An exposed phenylalanine, set on a helix among glutamates, is the most distinctive residue of the site considered here. The target is a BrnT family toxin from an unclassified member of Candidatus Omnitrophota, possibly one domain of the full protein, and the binder is a nanobody. Nothing here is measured in a laboratory: the structures are predicted, and each effect is judged from the computed interface.

The target sequence is: MNIHAFDWDEKNENHIAEHGVAIFEVEEAILFSRPFYERSREGRYVAYCVTEEGRYLFIVFVIKGSGRIRVISARDMTEKEKHYYKKRKGMK

The starting nanobody is: QVQLVESGGGLVQAGGSLRLSCAASGFTDSIKLMAWFRRAPGKEREFVAAITWRFGLTYYADSVKGRFTISRDHAKNTVSLQMNSLRPEDTAVYYCAAIVERYGLYRTPSSYDYWGQGTRVTVSA

Residues are numbered sequentially along each chain, without an antibody numbering scheme. In the starting model, the target's phenylalanine, F24, is surrounded by the binder's K32 and L33 from CDR1 and T52 and Y59 from CDR2. CDR2 also covers target E27, E28, L31, F32 and E52, while CDR3 reaches target E13, G20, I23 and R55. Each step applies one or more binder changes to the best design so far.

The first step, R107N in CDR3, is expected to hurt. The arginine forms a salt bridge with target E13, and with asparagine in its place the nanobody cannot be positioned reliably. Removing a positive charge without any compensation is plausibly costly against so acidic a surface. The starting design is retained.

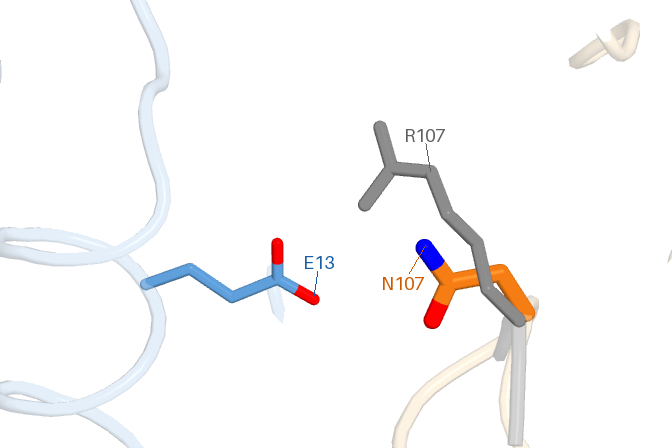
R107N is overlaid on the earlier pose beside target E13, with the old side chain in gray, the new one in orange and the target in blue. These views use one predicted model apiece and draw its polar contacts as dashes; the text follows the consensus of the predictions, so the two can differ.

The second step introduces tyrosines through T52Y, R54Y and L105Y, and is predicted to destabilize the complex. Beforehand, binder T52 rests against target F24 and hydrogen bonds to E28, binder R54 lies against target E52, and binder L105 meets target E13. A large ring may not fit where the threonine sits, but the variant's placement is uncertain and no single change can be blamed.

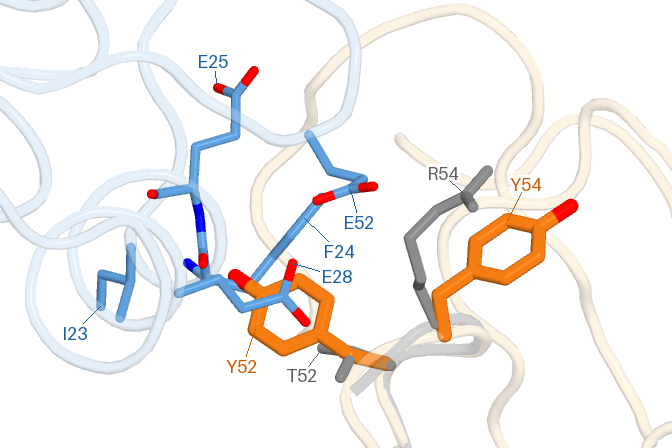
T52Y and R54Y are superimposed on the earlier pose, with target I23, F24, E25, E28 and E52.

T52K with L105M is also expected to hurt. Lysine might seem a natural partner for target E28, yet it replaces a short, hydrogen-bonding side chain with a long, flexible one in the space beside target F24. Methionine keeps position 105 nonpolar near target E13. No dependable arrangement emerges to show what either new residue does.

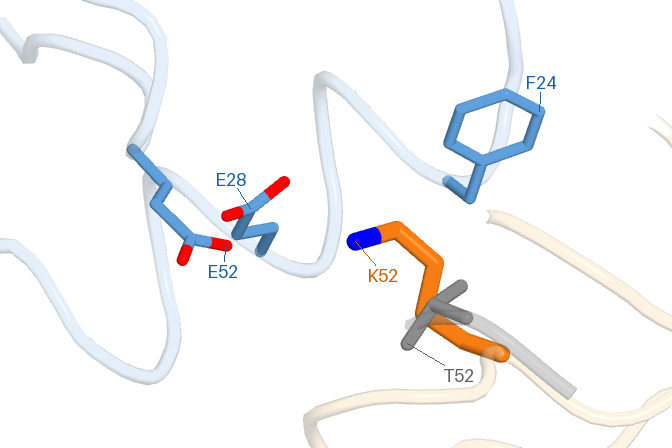
T52K is shown with target F24, E28 and E52.

Pairing K32F with R54W is predicted to destabilize the complex. Binder K32 both leans on target F24 and forms a salt bridge with E53, and phenylalanine could supply only the first of these. Tryptophan removes another positive charge, next to target E52. The new contacts are unresolved, though the result suggests that aromatic bulk is a poor exchange for charge here. The starting design remains the best so far.

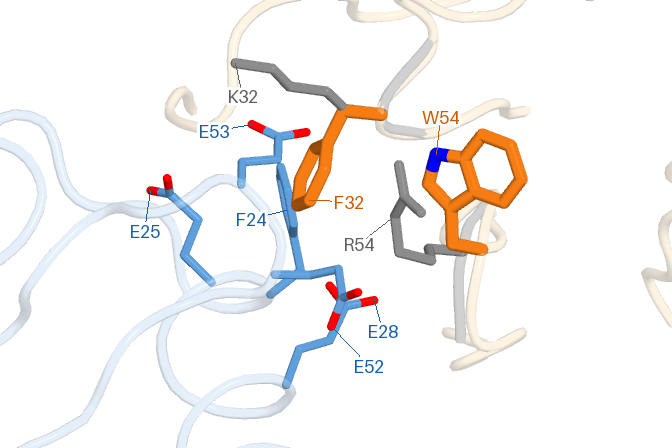
K32F and R54W are laid onto the earlier pose among target F24, E25, E28, E52 and E53.

The fifth step alters CDR3 with Y103G, L105R and R107N, which together are expected to help. Binder Y103 lies against target G20 and hydrogen bonds to R55, whereas the glycine only grazes target G20, A22, F24 and E25. At position 105, the leucine's contact with target E13 gives way to an arginine hydrogen bond with target N14, and binder N107 makes no lasting contact. Since R107N alone is unfavorable, its effect evidently depends on its neighbors or is outweighed by them. The new arginine may replace the lost charge, and glycine may let the loop settle differently. All three changes are carried forward.

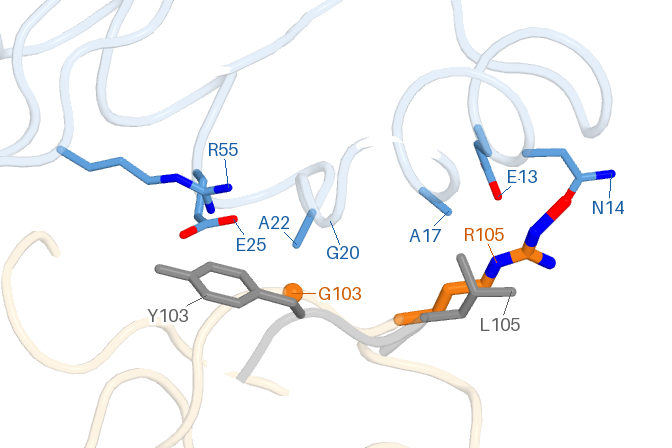
Y103G and L105R are shown with target E13, N14, A17, G20, A22, E25 and R55.

On this new background, K32R, T52S and R105I are predicted to destabilize the complex severely. Isoleucine cannot keep the hydrogen bond from binder R105 to target N14. Serine retains a hydroxyl for target E28 but lacks the threonine's methyl group, while arginine preserves the charge at position 32, beside target F24 and E53. The variant has no trustworthy binding geometry, so these effects cannot be separated, and it is set aside.

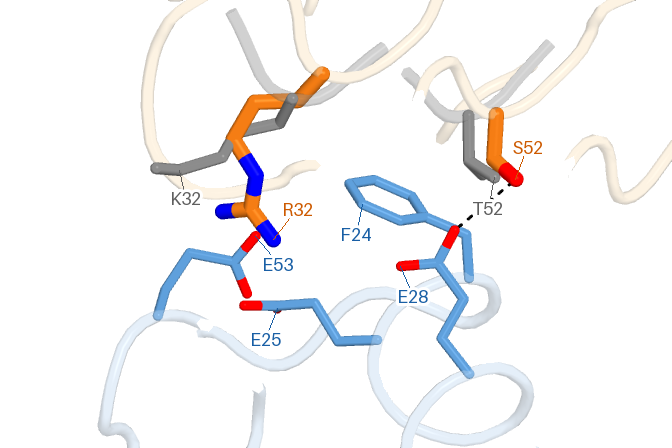
K32R and T52S appear with target F24, E25, E28 and E53.

The seventh step combines L57Y, Y59F and R102D, and is expected to hurt badly. Binder L57 fits against target E27, E28, L31 and F32, and binder Y59 hydrogen bonds to target E27 through a hydroxyl that phenylalanine lacks. Binder R102 sits near the like-charged target R55, which makes aspartate look attractive. Any such benefit may be overwhelmed by the disturbance to CDR2, although the modelled placement is too uncertain to tell. None of the changes is kept.

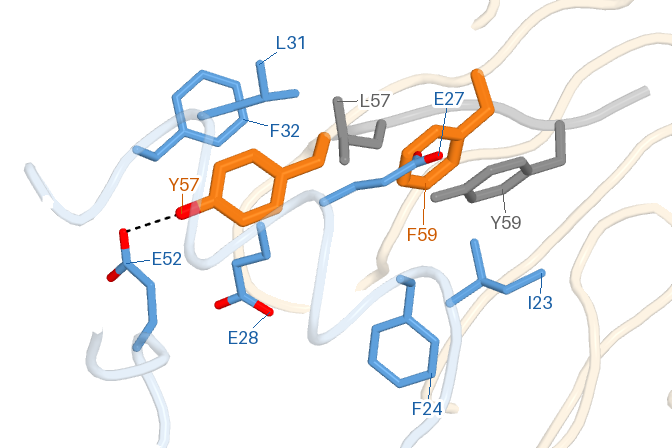
L57Y and Y59F are shown against target residues including F24, E27, E28, L31 and F32.

K32R together with I99L is predicted to stabilize the complex. The lysine at this stage simply rests against target F24 and E53, whereas the arginine stays on F24 and forms salt bridges with both E25 and E53. Its broad guanidinium group is well suited to spanning neighboring carboxylates. In CDR3, I99 only brushes target F24, and leucine, which branches farther from the backbone, packs against the ring. Either change or both may account for the gain, and both are adopted.

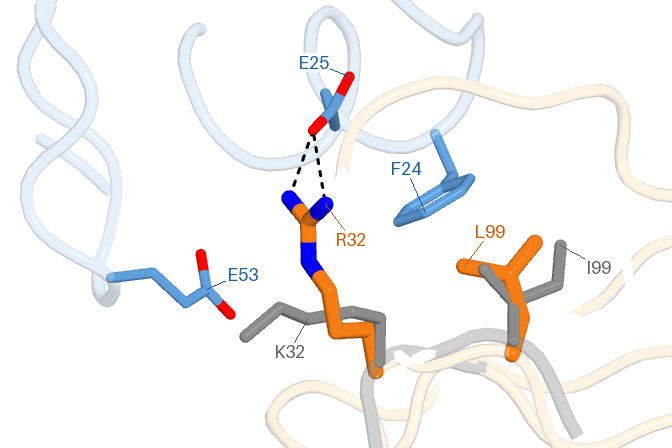
K32R and I99L are shown around target F24, E25 and E53.

The ninth step, T108I alone, is expected to hurt. Neither threonine nor isoleucine at this CDR3 position holds a steady contact with the target, and binder F55 even gains a contact with target E52. The contacts do not explain the result, and the threonine stays.

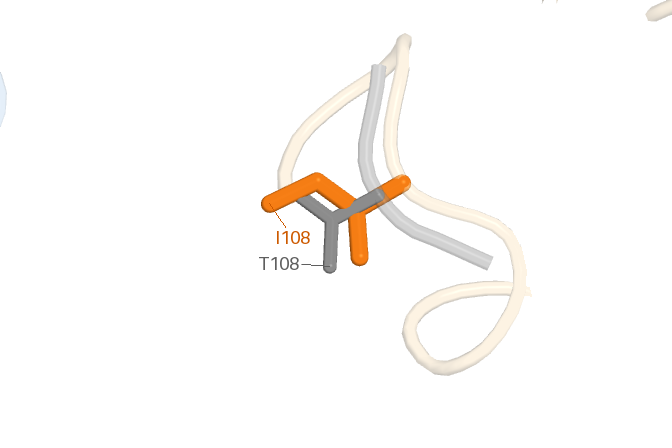
T108I is shown with no target residue close enough to be drawn.

Strong destabilization is predicted when T52G, G103Y and T108G are made together. Glycine at 52 removes the side chain that touches target F24 and bonds to E28. Binder G103 by now makes a backbone hydrogen bond to target E25, a close approach that a restored tyrosine might obstruct, while T108 has no stable contact to lose. These remain inferences, since the variant finds no convincing position, and it is discarded.

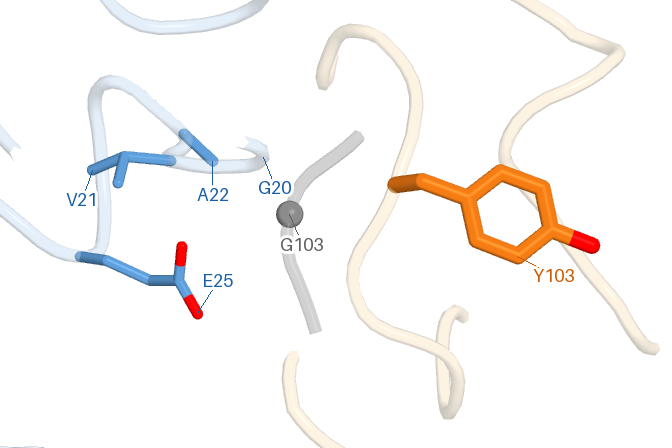
G103Y is overlaid on the earlier pose near target G20, V21, A22 and E25.

The eleventh step, comprising R32E, L57Q and Y106W, is expected to hurt greatly. Glutamate puts a negative charge where binder R32 bridges target E25 and E53, probably turning attraction into repulsion. Glutamine brings a polar amide to the leucine's place against target L31 and F32, and tryptophan enlarges a residue that only skims target I23. The resulting contacts cannot be assigned with confidence, and the best design so far is unchanged.

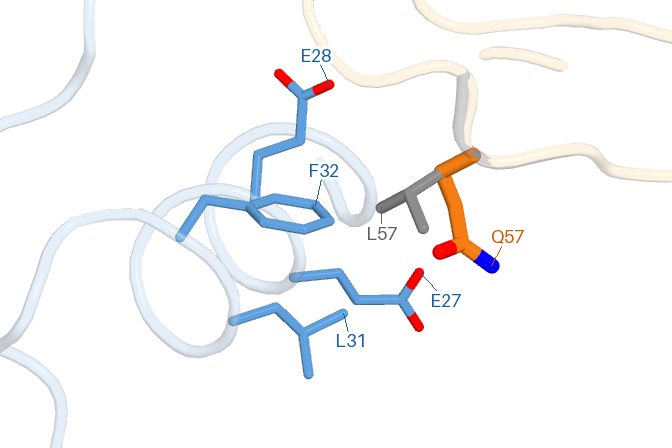
L57Q is superimposed on the earlier pose with target E27, E28, L31 and F32.

D113S, near the end of CDR3, is predicted to stabilize the complex. Neither residue contacts the target consistently, so the effect appears to be indirect. Elsewhere, binder R105 gains packing and a salt bridge with target E13, and binder F55 reaches target E52. Removing the aspartate may shift the loop or lessen repulsion from the acidic site, and target E13 once again has an arginine partner. The serine is carried forward.

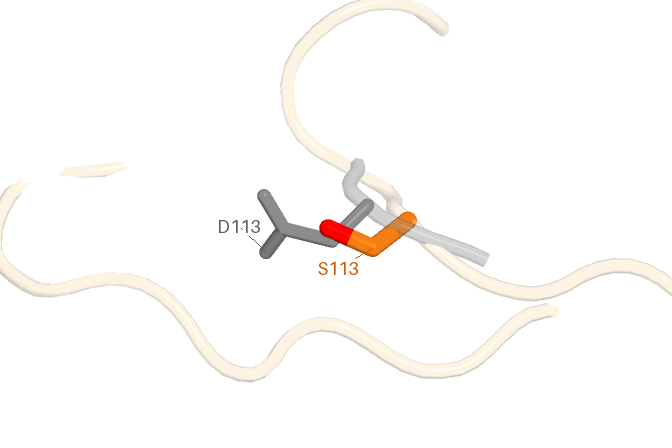
D113S is shown without target residues, none being near enough to draw.

The thirteenth step makes Y59F by itself, which is expected to hurt severely. The ring still lies against target F24 and E27, but the hydrogen bond to E27 disappears, and nearby binder L57 loses its contact with target L31. Because only a hydroxyl is removed, this comparison is unusually clean. It suggests that the bond helps hold CDR2 in register on the helix, and that its loss may have contributed to the seventh step's result. The tyrosine is retained.

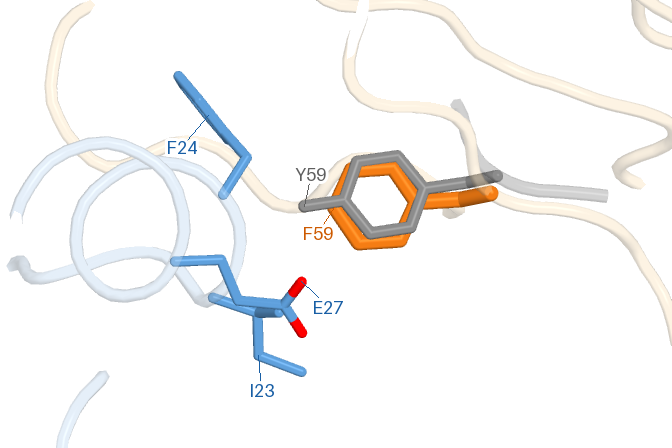
Y59F is shown with target I23, F24 and E27.

Combining T52G, G56D and G103Y is predicted to destabilize the complex sharply. As in the tenth step, the binder gives up the threonine against target F24 and E28, along with the glycine whose backbone bonds to target E25. Binder G56 has no regular partner, but aspartate adds negative charge to a loop facing glutamates. No reliable structure results. The two shared changes are the natural suspects, though neither is isolated, and the set is dropped.

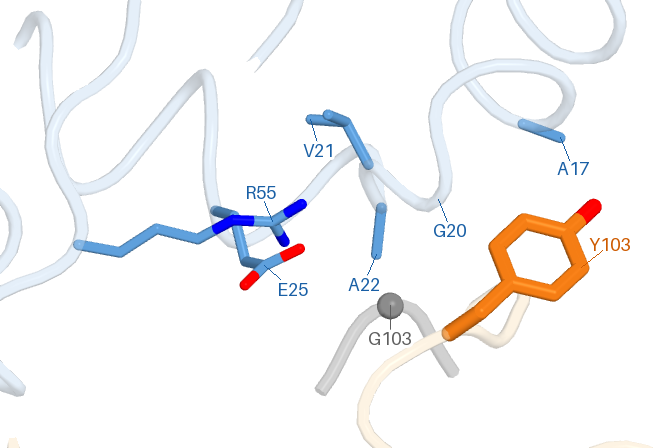
G103Y appears with target A17, G20, V21, A22, E25 and R55.

L99Y with T108D is expected to make little difference. Tyrosine lies against target F24 as the leucine does, and position 108 remains without a steady contact. Position 99 therefore seems to tolerate a larger ring, unless the two changes offset each other. The best design so far keeps L99 and T108.

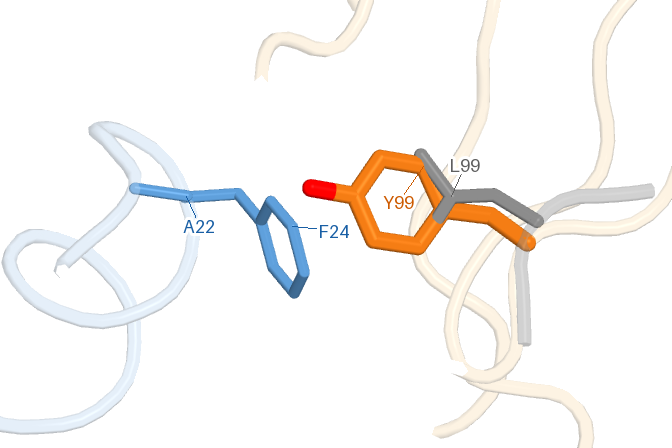
L99Y is shown beside target A22 and F24.

The sixteenth step, M34I with F55T, is expected to help. Threonine preserves the phenylalanine's contacts with target E28, F32 and E52 and adds a hydrogen bond to E28, while binder T52 loses its own bond to that glutamate. The bond thus moves within CDR2, and a small polar residue may suit this partly acidic patch better than a bare ring. Position 34 in CDR1 has no persistent target contact before or after, but an indirect contribution cannot be excluded. Both changes are kept.

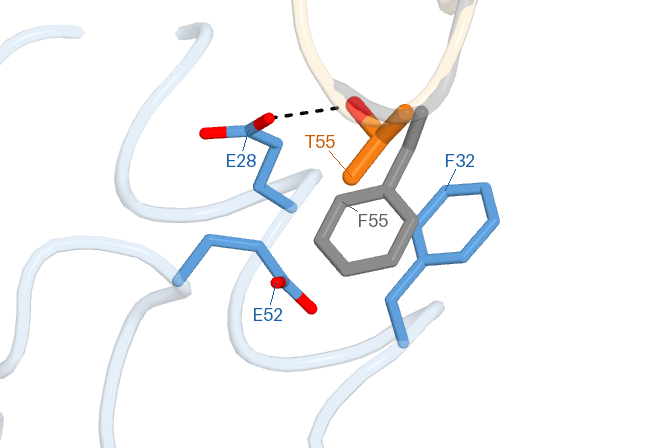
F55T is shown with target E28, F32 and E52.

T52K, now made alone, is predicted to destabilize the complex greatly. Binder T52 no longer hydrogen bonds to target E28 but still nestles against it and F24, and the lysine variant cannot be placed with any certainty. The likely issue is fit: nearby glutamates do not make a long cationic side chain suitable for a confined position. The change is rejected.

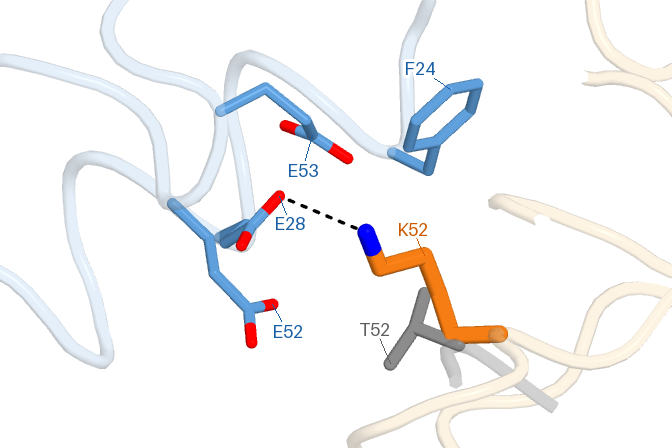
T52K is shown among target F24, E28, E52 and E53.

The eighteenth step applies T108I to the current background, where it is expected neither to help nor to hurt appreciably. Again, neither side chain engages the target steadily. The contrast with the ninth step suggests that the effect depends on the surrounding sequence, in a way the contacts do not reveal. The isoleucine is not adopted.

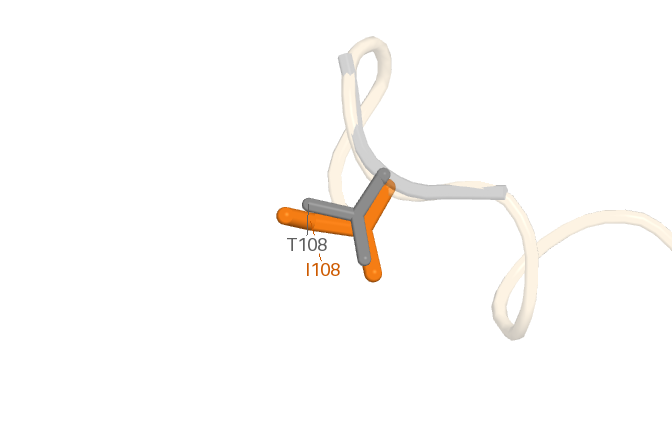
T108I is drawn alone, with no target residue nearby.

The best design overall is the one from the sixteenth step, carrying K32R, M34I, F55T, I99L, Y103G, L105R, R107N and D113S. Its predicted interface is far better than that of the starting design, although it is modelled with only moderate confidence.

Its sequence is: QVQLVESGGGLVQAGGSLRLSCAASGFTDSIRLIAWFRRAPGKEREFVAAITWRTGLTYYADSVKGRFTISRDHAKNTVSLQMNSLRPEDTAVYYCAALVERGGRYNTPSSYSYWGQGTRVTVSA

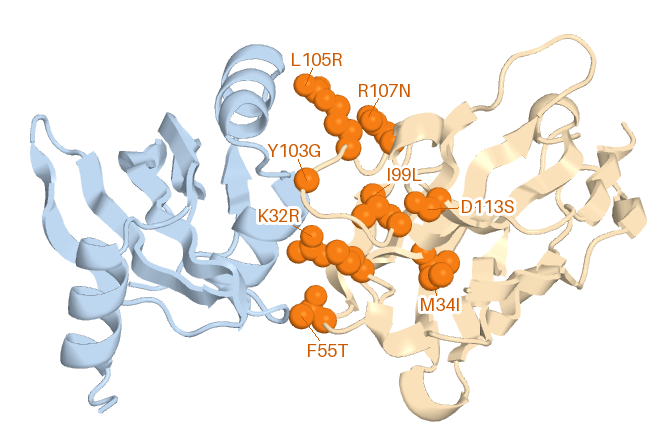
The final complex is shown with the target in pale blue, the binder in pale orange and the side chains that differ from the start as orange spheres.

The predictions favor a binder that encloses target F24 and supplies partners for the glutamates around it. Binder R32, L33, T52, Y59 and L99 form that enclosure, with a compact threonine preferred at 52 and room for leucine or, apparently, tyrosine at 99. Along the same helix, the models favor a tyrosine at 59 whose hydroxyl reaches target E27, a hydrophobic leucine at 57 against target L31 and F32, and a small hydrogen bond donor at 55 for target E28. Arginine suits position 32, between target E25 and E53, and position 105, beside target E13 and N14. Glycine at 103 appears to let the backbone approach target E25, and a neutral serine is preferred to aspartate at 113.

The changes that the predictions most clearly disfavor are removing the hydroxyl of binder Y59 and placing lysine at 52. Losing a CDR3 arginine that pairs with the target, with nothing to replace it, is also expected to hurt. With less certainty, since they occur only in combinations, the models argue against an acidic or aromatic residue at 32, replacing the leucine at 57, and returning a bulky side chain to 103.